# Nanobody design against MucB

The target is the sigma-22 factor regulatory protein MucB from Pseudomonadaceae.

Target sequence: MRERLLQLDGPTQEVVRVNGRAQCVSGSLSDQMSDGQVWPARALDAKQLSEWYDLRLAGESRVAGRPAVVLTLTPRDQHRYGFELHLDSETGLPLKSLLLGDKGQLLERFQFTRIDTATALADADLQPGSSCKAVRTAEAKDDKPASWRSDWLPPGFSLTSAQVRRSPASAEPVSSLLYSDGLARFSVFLEPLHGAVVEDARSQLGPTVMVSKRVSTADGDVMVTVVGEIPLGTAERVALSMRAAEATATQ

Starting nanobody, numbered sequentially along the chain: QVQLQESGGGLVQAGGSLRLSCTTSGFTVGLLADSWFRQAPGEEREFVGAIRFSTGSTDYADSVKGRFTISRDNAKNTFYLQMNSLKTEDTAVYYCAREGPGPDGNFYLVWGQGTQVTVSS

The two are predicted to dock like this:
């Protein structure tokens, strides 16, 4: 299945996916460091999500000139934010997504301003534009560090991707771990420090938090950085829970 | 919505010096490294050097080692490329880059728009 996502407002951004995997990205975005689902997501598993969220149909709306059904997802714990989704009544496509804090406050809004579902698509319409740069992942696949685990994750979160990559901006190989509960997600980056002394850090830009902690291992210190649209306390707890697996005395 | 803007390019004679600045806006927290690249006409972009956020350590391409220095001023959200002992072969468009979150929450390498450096003999 081929998908072509084009951002029409602001700078043009393009992602082309085949079977859920990015084939190219465009614009100033390049060399994706992690592999994850982005909005609009194609398939949500309501049975899986209902374990961590209270799902309710909350009425109807109109988005981009189309009638929509409103679905609310209220977290069952304090480790994730809530969502309000506006799904196209005809196609089920998410037309609007609100990220909601623990008091119901709006943290983030994504929505279509215009959508066309009537025009037939030709195969050419799904081909990448000239500015869409191929995503190369095969040479970036290195030894997956089976040695890193989390002693604690928020309920429902599990590891969905792990990669070791070298970026053009850094000579150091970096491990990247992606966790998700099926809707919310966060990434963990693992950077060897090679004896450097660094301070822990945290910052927040809108709903996105970034928490860095130094973690000691038998092979030296590692900077663990948790990034995602999750509560700060959750990110801090995950960061403190990351452990390098002990090297085994394999016979 | 990370944006990078280079400044400080221009014309300079061989043997001279120039300092480039890269100012960041939007998401101001960097992850991993800030870096400089350059591209001469008809060539691929080549790595010039980088400075890591966590350690402050620097790494440079062999062609500029000993002549170029990267530094960072976190208070100004700005990092710099000091170029000394410039040669005509240093003529290129210089780009800064930062690893940071994109609009979809994934991490990407984000590029500035570039600044021209021309070294005349």
């Amino acid at each position: 299945m081929r998908e072509r996502l084009l951002q029409l407002d602001g700078p043009t951004q393009e992602v082309v996916r085949v079977n859920g995997r990015a084939q190219c990205v465009s614009g100033s975005l390049s060399d994706q460091m992690s592999d994850g689902q982005v909005w609009p997501a194609r398939a949500l598993d309501a049975k899986q999500l209902s374990e961590w969220y209270d799902l309710r149909l909350a009425g109807e709306s109109r988005v981009a000139g189309r009638p929509a059904v409103v679905l609310t997802l209220t977290p069952r714990d304090q480790h994730r934010y809530g969502f309000e989704l506006h799904l196209d009544s005809e196609t089920g496509l998410p037309l609007k997504s609100l990220l909601l804090g623990d008091k119901g406050q709006l943290l983030e809004r994504f929505q279509f301003t215009r959508i066309d579902t009537a025009t037939a698509l030709a195969d050419a319409d799904l081909q990448p534009g000239s500015s869409c740069k191929a995503v190369r992942t095969a040479e970036a696949k290195d030894d997956k560090p089976a040695s890193w685990r989390s002693d604690w994750l928020p309920p429902g979160f599990s590891l969905t991707s792990a990669q070791v990559r070298r970026s053009p901006a850094s000579a150091e190989p970096v491990s990247s771990l992606l966790y998700s509960d099926g809707l919310a997600r966060f990434s963990v980056f693992l950077e060897p420090l090679h004896g450097a002394v660094v301070e822990d850090a945290r910052s927040q830009l809108g709903p996105t938090v970034m928490v860095s902690k130094r973690v000691s291992t038998a092979d030296g210190d590692v900077m663990v950085t948790v990034v995602g649209e999750i509560p700060l306390g959750t990110a801090e707890r995950v960061a403190l829970s990351m452990r390098a697996a002990e090297a085994t005395a394999t016979q | 919505q990370v944006q990078l803007q280079e400044s400080g390019g221009g014309l300079v004679q061989a043997g001279g010096s120039l300092r480039l600045s890269c100012t960041t806006s939007g998401f101001t927290v960097g992850l991993l490294a800030d870096s400089w690249f350059r591209q001469a006409p008809g060539e691929e972009r080549e790595f010039v050097g980088a400075i890591r956020f966590s350690t402050g350590s620097t790494d440079y391409a062999d062609s500029v080692k000993g002549r170029f220095t990267i530094s960072r001023d976190n208070a100004k959200n700005t990092f710099y490329l000091q170029m000394n002992s410039l040669k005509t072969e240093d003529t290129a468009v210089y780009y800064c880059a930062r690893e940071g979150p994109g609009p979809d929450g994934n991490f990407y390498l984000v590029w500035g728009q570039g600044t021209q450096v021309t070294v005349s003999s």

All structures and outcomes here are computed predictions, not measurements.

## Step 1. Ser35Leu and Tyr108Asn

Ser35Leu in CDR1 and Tyr108Asn in CDR3 leave predicted binding about the same. Ser35 only grazes target Ala169, whereas leucine rests against target Pro168. The shorter Asn108 gives up most of tyrosine's packing with target Leu29 and Gln32, so the effects may cancel. The starting design remains the running best.

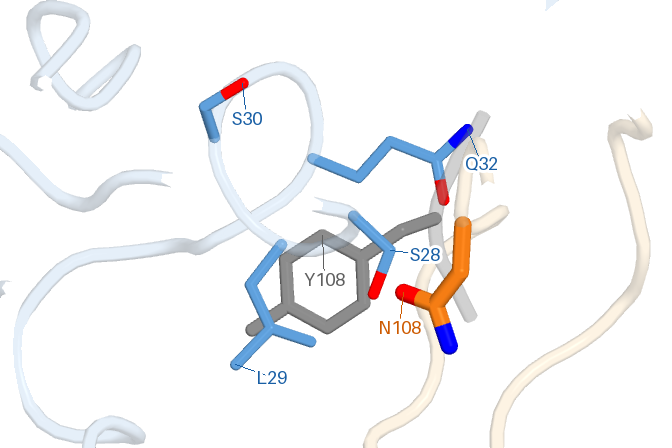
Tyr108Asn beside target Leu29 and Gln32, with the old side chain gray, the new one orange and target residues blue. These views use one predicted model apiece and draw its polar contacts as dashes; the text follows the consensus of the predictions, so the two can differ.

## Step 2. Leu31Tyr and Tyr108Phe

Pairing Leu31Tyr in CDR1 with Tyr108Phe makes no clear difference to the prediction. Leu31 sits against target Thr225, while its replacement just brushes target Met210. Phe108 exchanges packing with target Leu29 and Gln32 for a faint contact with Met33. Neither edit is kept.

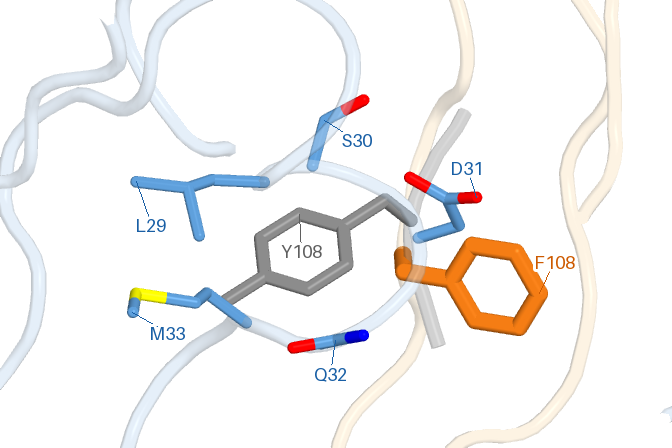
Tyr108Phe near target Leu29, Gln32 and Met33.

## Step 3. Leu31Tyr and Phe107Leu

With Leu31Tyr and the CDR3 edit Phe107Leu, predicted binding is stronger. Tyr31 again leaves target Thr225 and skims Met210. Leu107 retains phenylalanine's contact with target Phe189 and adds Arg165, suggesting that a branched aliphatic side chain fits well between them, although no variant isolates this edit. Both edits enter the running best.

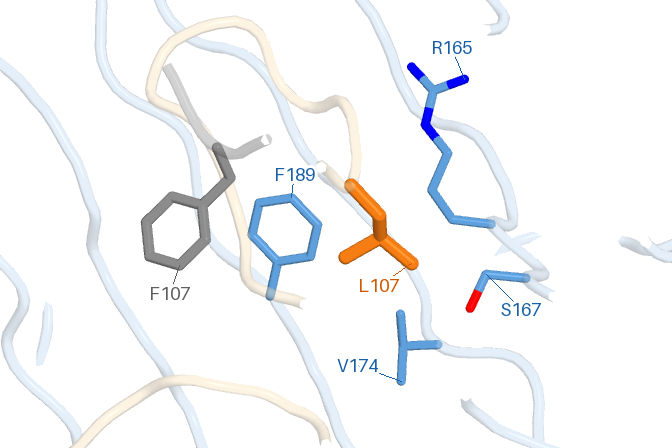
Phe107Leu near target Arg165 and Phe189, with the old binder laid onto the new pose.

## Step 4. Asp104Leu and Asn106Leu

The CDR3 edits Asp104Leu and Asn106Leu come out behind in the prediction. Leu104 removes a negative charge close to target Asp35 and makes backbone hydrogen bonds with target Glu108 and Glu229. Leu106 meets target Val38 but cannot keep asparagine's hydrogen bond to Arg165. The pose shifts and binder Pro101 leaves target Phe189 and Val227, which may outweigh any relief from repulsion. The pair is dropped.

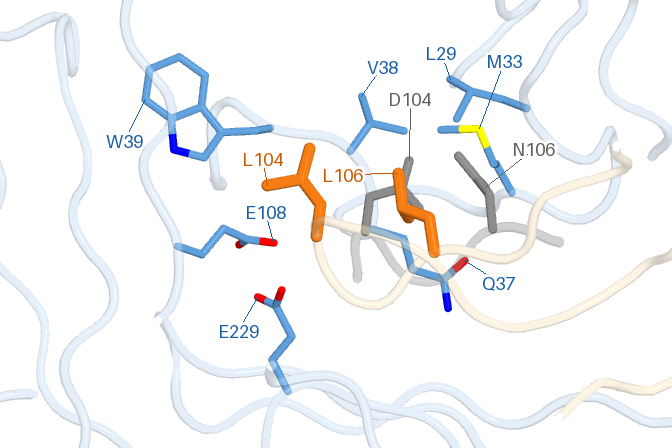
Asp104Leu and Asn106Leu near target Val38, Glu108 and Glu229, with the old binder laid onto the new pose.

## Step 5. Tyr108Ile and Leu109Phe

Tyr108Ile and Leu109Phe, both in CDR3, are predicted to be about level with the running best. Phenylalanine turns a loosely engaged position into one that lies against target Ser167 and Ala169. Isoleucine, however, loses most of tyrosine's contact with target Asp31 and Gln32. Packing seems merely redistributed, and neither edit is retained.

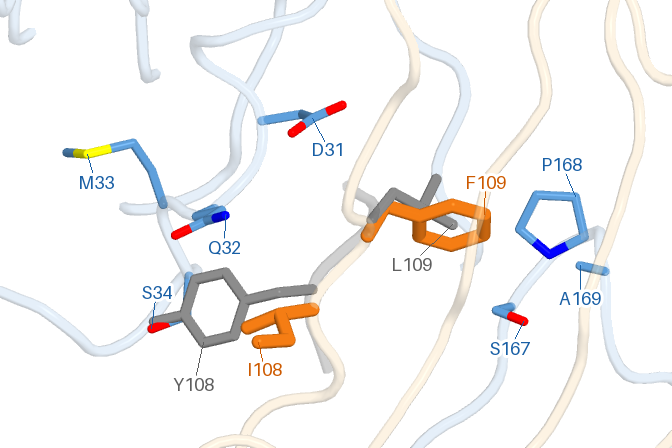
Tyr108Ile and Leu109Phe with target Asp31, Gln32, Ser167 and Ala169.

## Step 6. Gly30Ser and Gly105Ala

Gly30Ser in CDR1 and Gly105Ala in CDR3 give a predicted loss and are discarded. Ser30 gains a hydrogen bond to target Ser212, while Ala105 keeps the backbone bonds to target Arg165 and Ser176 and reaches Leu178. These local contacts do not explain the loss. Replacing glycine may strain the loops: binder Phe27 leaves target Ser203 and Gln204, and binder Pro103 leaves target Gly228.

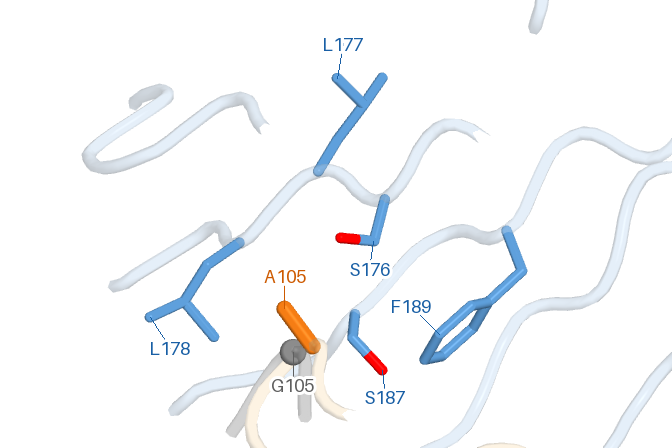
Gly105Ala beside target Ser176, Leu178 and Ser187.

## Step 7. Gly26Glu and Ala33Tyr

Predicted binding hardly moves with the CDR1 edits Gly26Glu and Ala33Tyr. Glu26 makes fuller contact with target Leu205. Tyr33 trades alanine's packing against target Ala169 for packing and a hydrogen bond with Ser170, while binder Pro101 loses target Met210. The added bulk appears tolerated but is not carried forward.

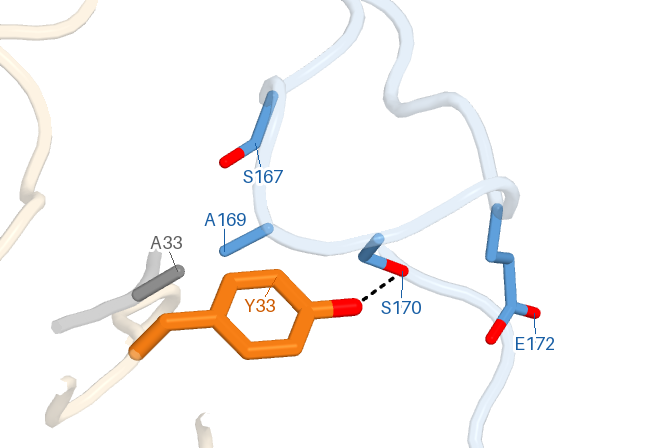
Ala33Tyr next to target Ala169 and Ser170.

## Step 8. Glu99Gln and Gly105Tyr

Glu99Gln and Gly105Tyr in CDR3 roughly tie with the running best in the prediction. Gln99 preserves the hydrogen bond to target Ser167. Tyr105 swaps glycine's backbone bonds with target Arg165 and Ser176 for Ser187, hydrogen-bonds to Thr208, and lies across Arg185 and Val227 to Glu229. The pose shifts and binder Phe27 loses packing, possibly offsetting the new contacts. Neither edit stays.

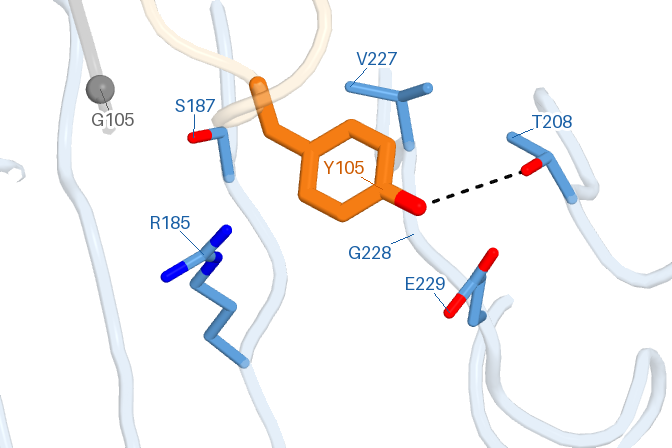
Gly105Tyr among target Arg185, Ser187, Thr208 and Val227, with the old binder laid onto the new pose.

## Step 9. Arg52Lys and Tyr108Arg

Predicted binding is much weaker with Arg52Lys in CDR2 and Tyr108Arg, so both are dropped. Lysine keeps the salt bridge to target Glu191 but loses the hydrogen bonds that arginine's broad guanidinium group makes to target Ser170 and the Glu172 backbone. Arg108 holds target Asp31 but loses Gln32. Earlier edits at binder position 108 appear tolerated, which points toward Arg52Lys without proving it responsible.

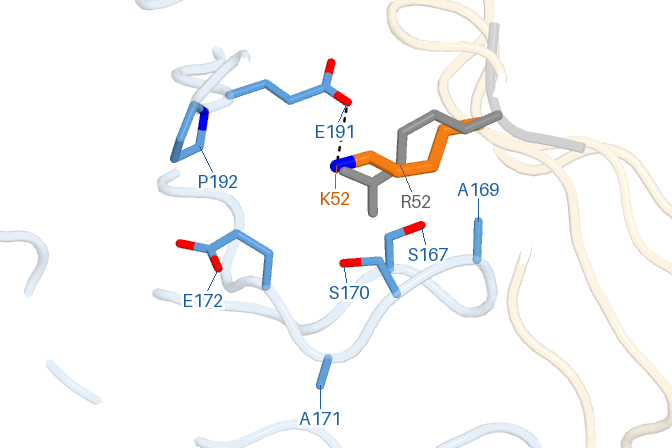
Arg52Lys with target Ser170, Glu172 and Glu191.

## Step 10. Pro101Glu and Gly102Asp

Pro101Glu and Gly102Asp in CDR3 bring a large predicted loss and are not kept. In the running best, Pro101 lies on target Phe189, Met210 and Val227, and Gly102 makes a backbone hydrogen bond to target Ser187. The variant cannot be placed reliably, so its contacts are unknown. Burying carboxylates against this hydrophobic patch would plausibly be costly.

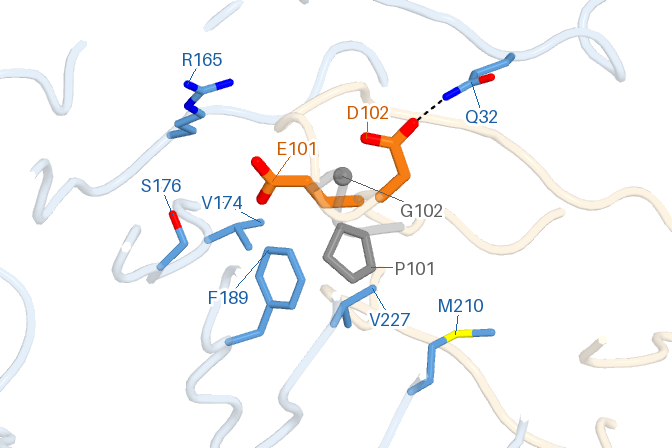
Pro101Glu and Gly102Asp, shown with target Phe189, Met210 and Val227.

## Step 11. Glu99Phe and Leu107Gln

Glu99Phe with Leu107Gln falls far behind in the prediction and is set aside. The new binding geometry is uncertain. Phenylalanine cannot reproduce glutamate's hydrogen bond to target Ser167, and glutamine puts a polar amide where leucine meets target Arg165 and Phe189. Either mismatch could matter.

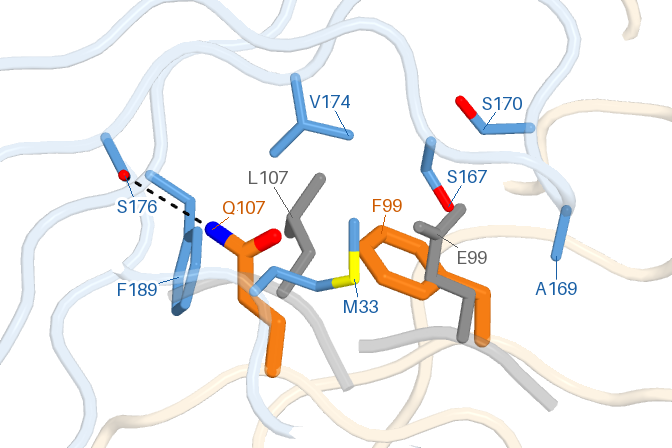
Glu99Phe and Leu107Gln, shown with target Ser167, Ala169 and Phe189.

## Step 12. Pro101Met and Leu109Asn

Pro101Met and Leu109Asn produce a predicted gain. Methionine stays on target Phe189 and reaches Thr225 in place of Met210 and Val227, keeping this contact nonpolar. Asn109 replaces leucine's glancing contacts with a backbone hydrogen bond to target Asp31. In CDR1, Val29 picks up target Leu205 while Phe27 loses Gln204 and Met210 of the target. The edits' contributions cannot be separated, and both join the running best.

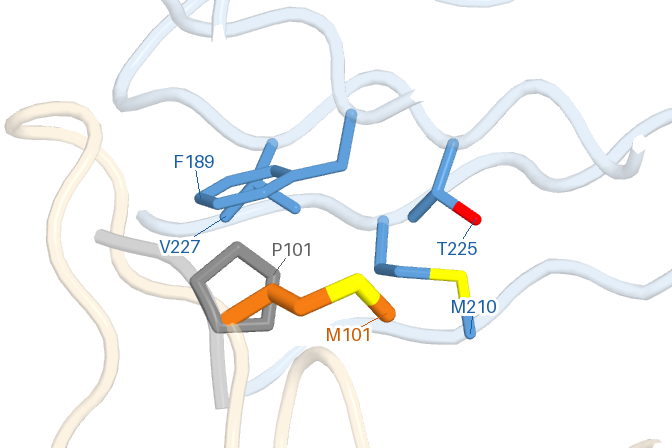
Pro101Met among target Phe189, Met210, Thr225 and Val227.

## Step 13. Asp59Tyr and Asn109Trp

Asp59Tyr in CDR2 and Asn109Trp leave the prediction essentially unchanged. Tyr59 settles against target Ser170 and Ala171, where aspartate scarcely reaches Ala171. Trp109 gives up the bond to target Asp31 and leans on Val135 and Pro168. The extra aromatic surface offers no evident net benefit, and the running best stands.

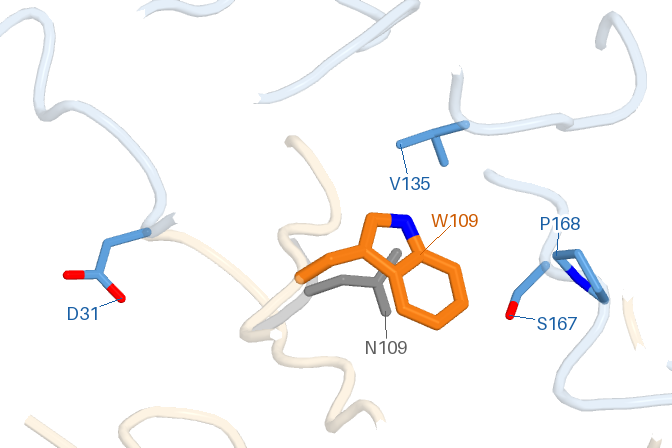
Asn109Trp near target Asp31, Val135 and Pro168.

## Step 14. Pro103Tyr and Leu107Lys

The CDR3 pair Pro103Tyr and Leu107Lys makes predicted binding far weaker and is discarded. Pro103 fits against target Val227 and Gly228, with a backbone hydrogen bond to Ser187. No dependable pose emerges for the variant. Losing proline may alter the loop's shape, and lysine may be repelled by target Arg165, which Leu107 contacts.

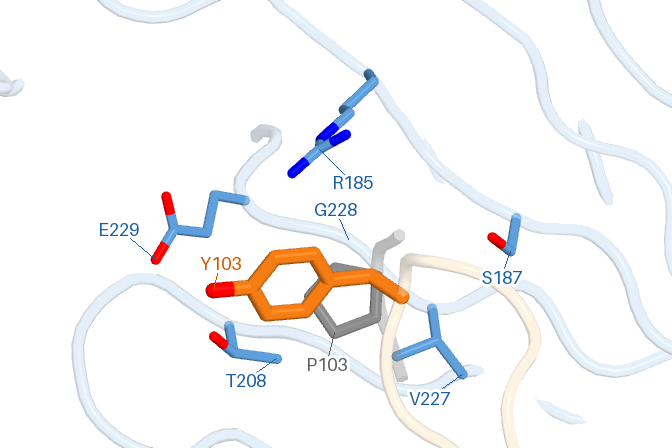
Pro103Tyr, shown with target Ser187, Val227 and Gly228.

## Step 15. Val29Ser and Leu32Tyr

Val29Ser and Leu32Tyr in CDR1 lead to a large predicted loss. Serine keeps valine's contact with target Thr208 but loses the hydrophobic Leu205. Tyr32 presses against target Ser167, Val174 and Glu191, where leucine only grazes Glu191. Its bulk may disturb CDR2, since binder Arg52 loses its bond to the target Glu172 backbone and binder Thr55 leaves target Leu193. Neither edit is kept.

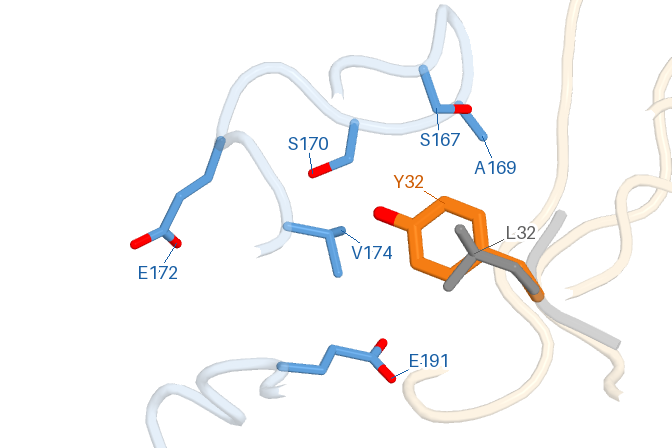
Leu32Tyr beside target Ser167, Val174 and Glu191.

## Step 16. Gly30Leu and Gly105Leu

Gly30Leu and Gly105Leu come out far behind in the prediction and are dropped. Leu30 gains packing with target Leu205 and Met210. Leu105 meets target Arg185 and Phe186 but loses glycine's backbone bonds to Arg165 and Ser176. The pose shifts, breaking CDR2 contacts with target Glu172, Glu191 and Leu193. The added packing probably fails to repay those losses.

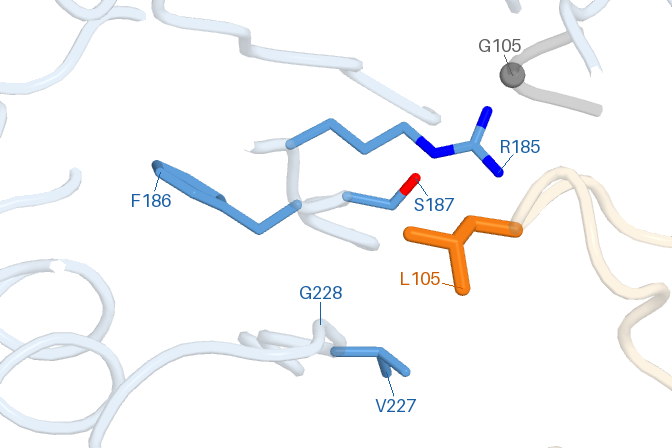
Gly105Leu near target Arg185, Phe186 and Ser187, with the old binder laid onto the new pose.

## Step 17. Asn106Ser and Leu107His

With Asn106Ser and Leu107His, predicted binding is much weaker. The shorter Ser106 touches target Gln32 instead of hydrogen-bonding to Arg165. His107 stays against target Arg165 and gains packing and a backbone bond with Met33, but leaves Phe189. Binder Gly105 also loses its bond to target Arg165, suggesting a less securely seated loop. The running best is unchanged.

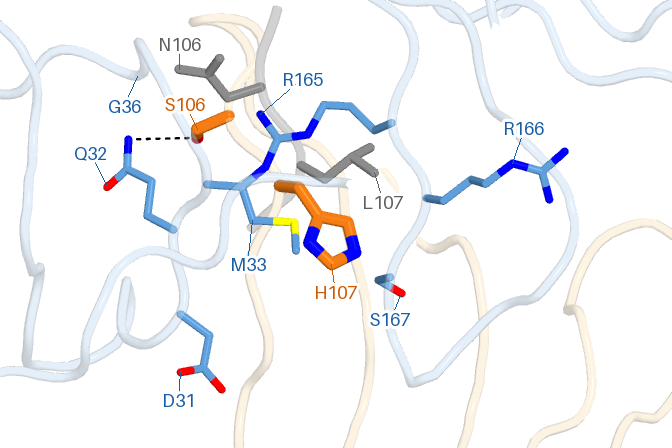
Asn106Ser and Leu107His with target Gln32, Met33 and Arg165.

## The final design and what MucB wants

The overall best design comes from step 12 and carries Leu31Tyr, Pro101Met, Phe107Leu and Leu109Asn. Its predicted binding is much stronger than the starting design's, and its interface is modelled with confidence.

Final sequence: QVQLQESGGGLVQAGGSLRLSCTTSGFTVGYLADSWFRQAPGEEREFVGAIRFSTGSTDYADSVKGRFTISRDNAKNTFYLQMNSLKTEDTAVYYCAREGMGPDGNLYNVWGQGTQVTVSS

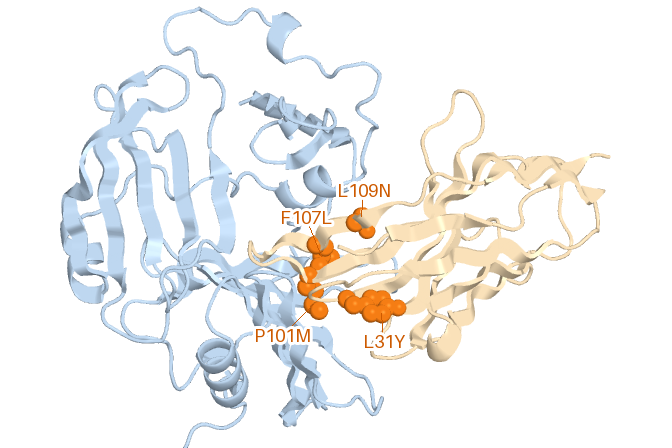
The final complex, with the target pale blue, the binder pale orange and side chains that differ from the start as orange spheres.

The predictions favor nonpolar side chains at binder positions 101 and 107, here methionine and leucine, against target Phe189. Between them, Pro103, Gly105 and Asn106 form a largely backbone-based hydrogen-bond network with target Arg165, Ser176 and Ser187. In CDR2, they favor keeping Arg52, which engages target Glu191 and the Glu172 backbone, supported by binder Ser54 and Thr55. Binder Val29 supplies hydrophobic contact with target Leu205, and binder position 99 suits a hydrogen-bond partner for target Ser167. Binder positions 108 and 109 appear more permissive.

Because the edits come in pairs, individual preferences remain inferences. The predictions argue against polar or charged residues at binder position 107, acids at 101 and 102, and changes that loosen CDR2. Replacing binder Gly30 and Gly105 together is also disfavored, although Tyr105 is tolerated alongside Gln99. Extra bulk often adds contacts without a predicted gain.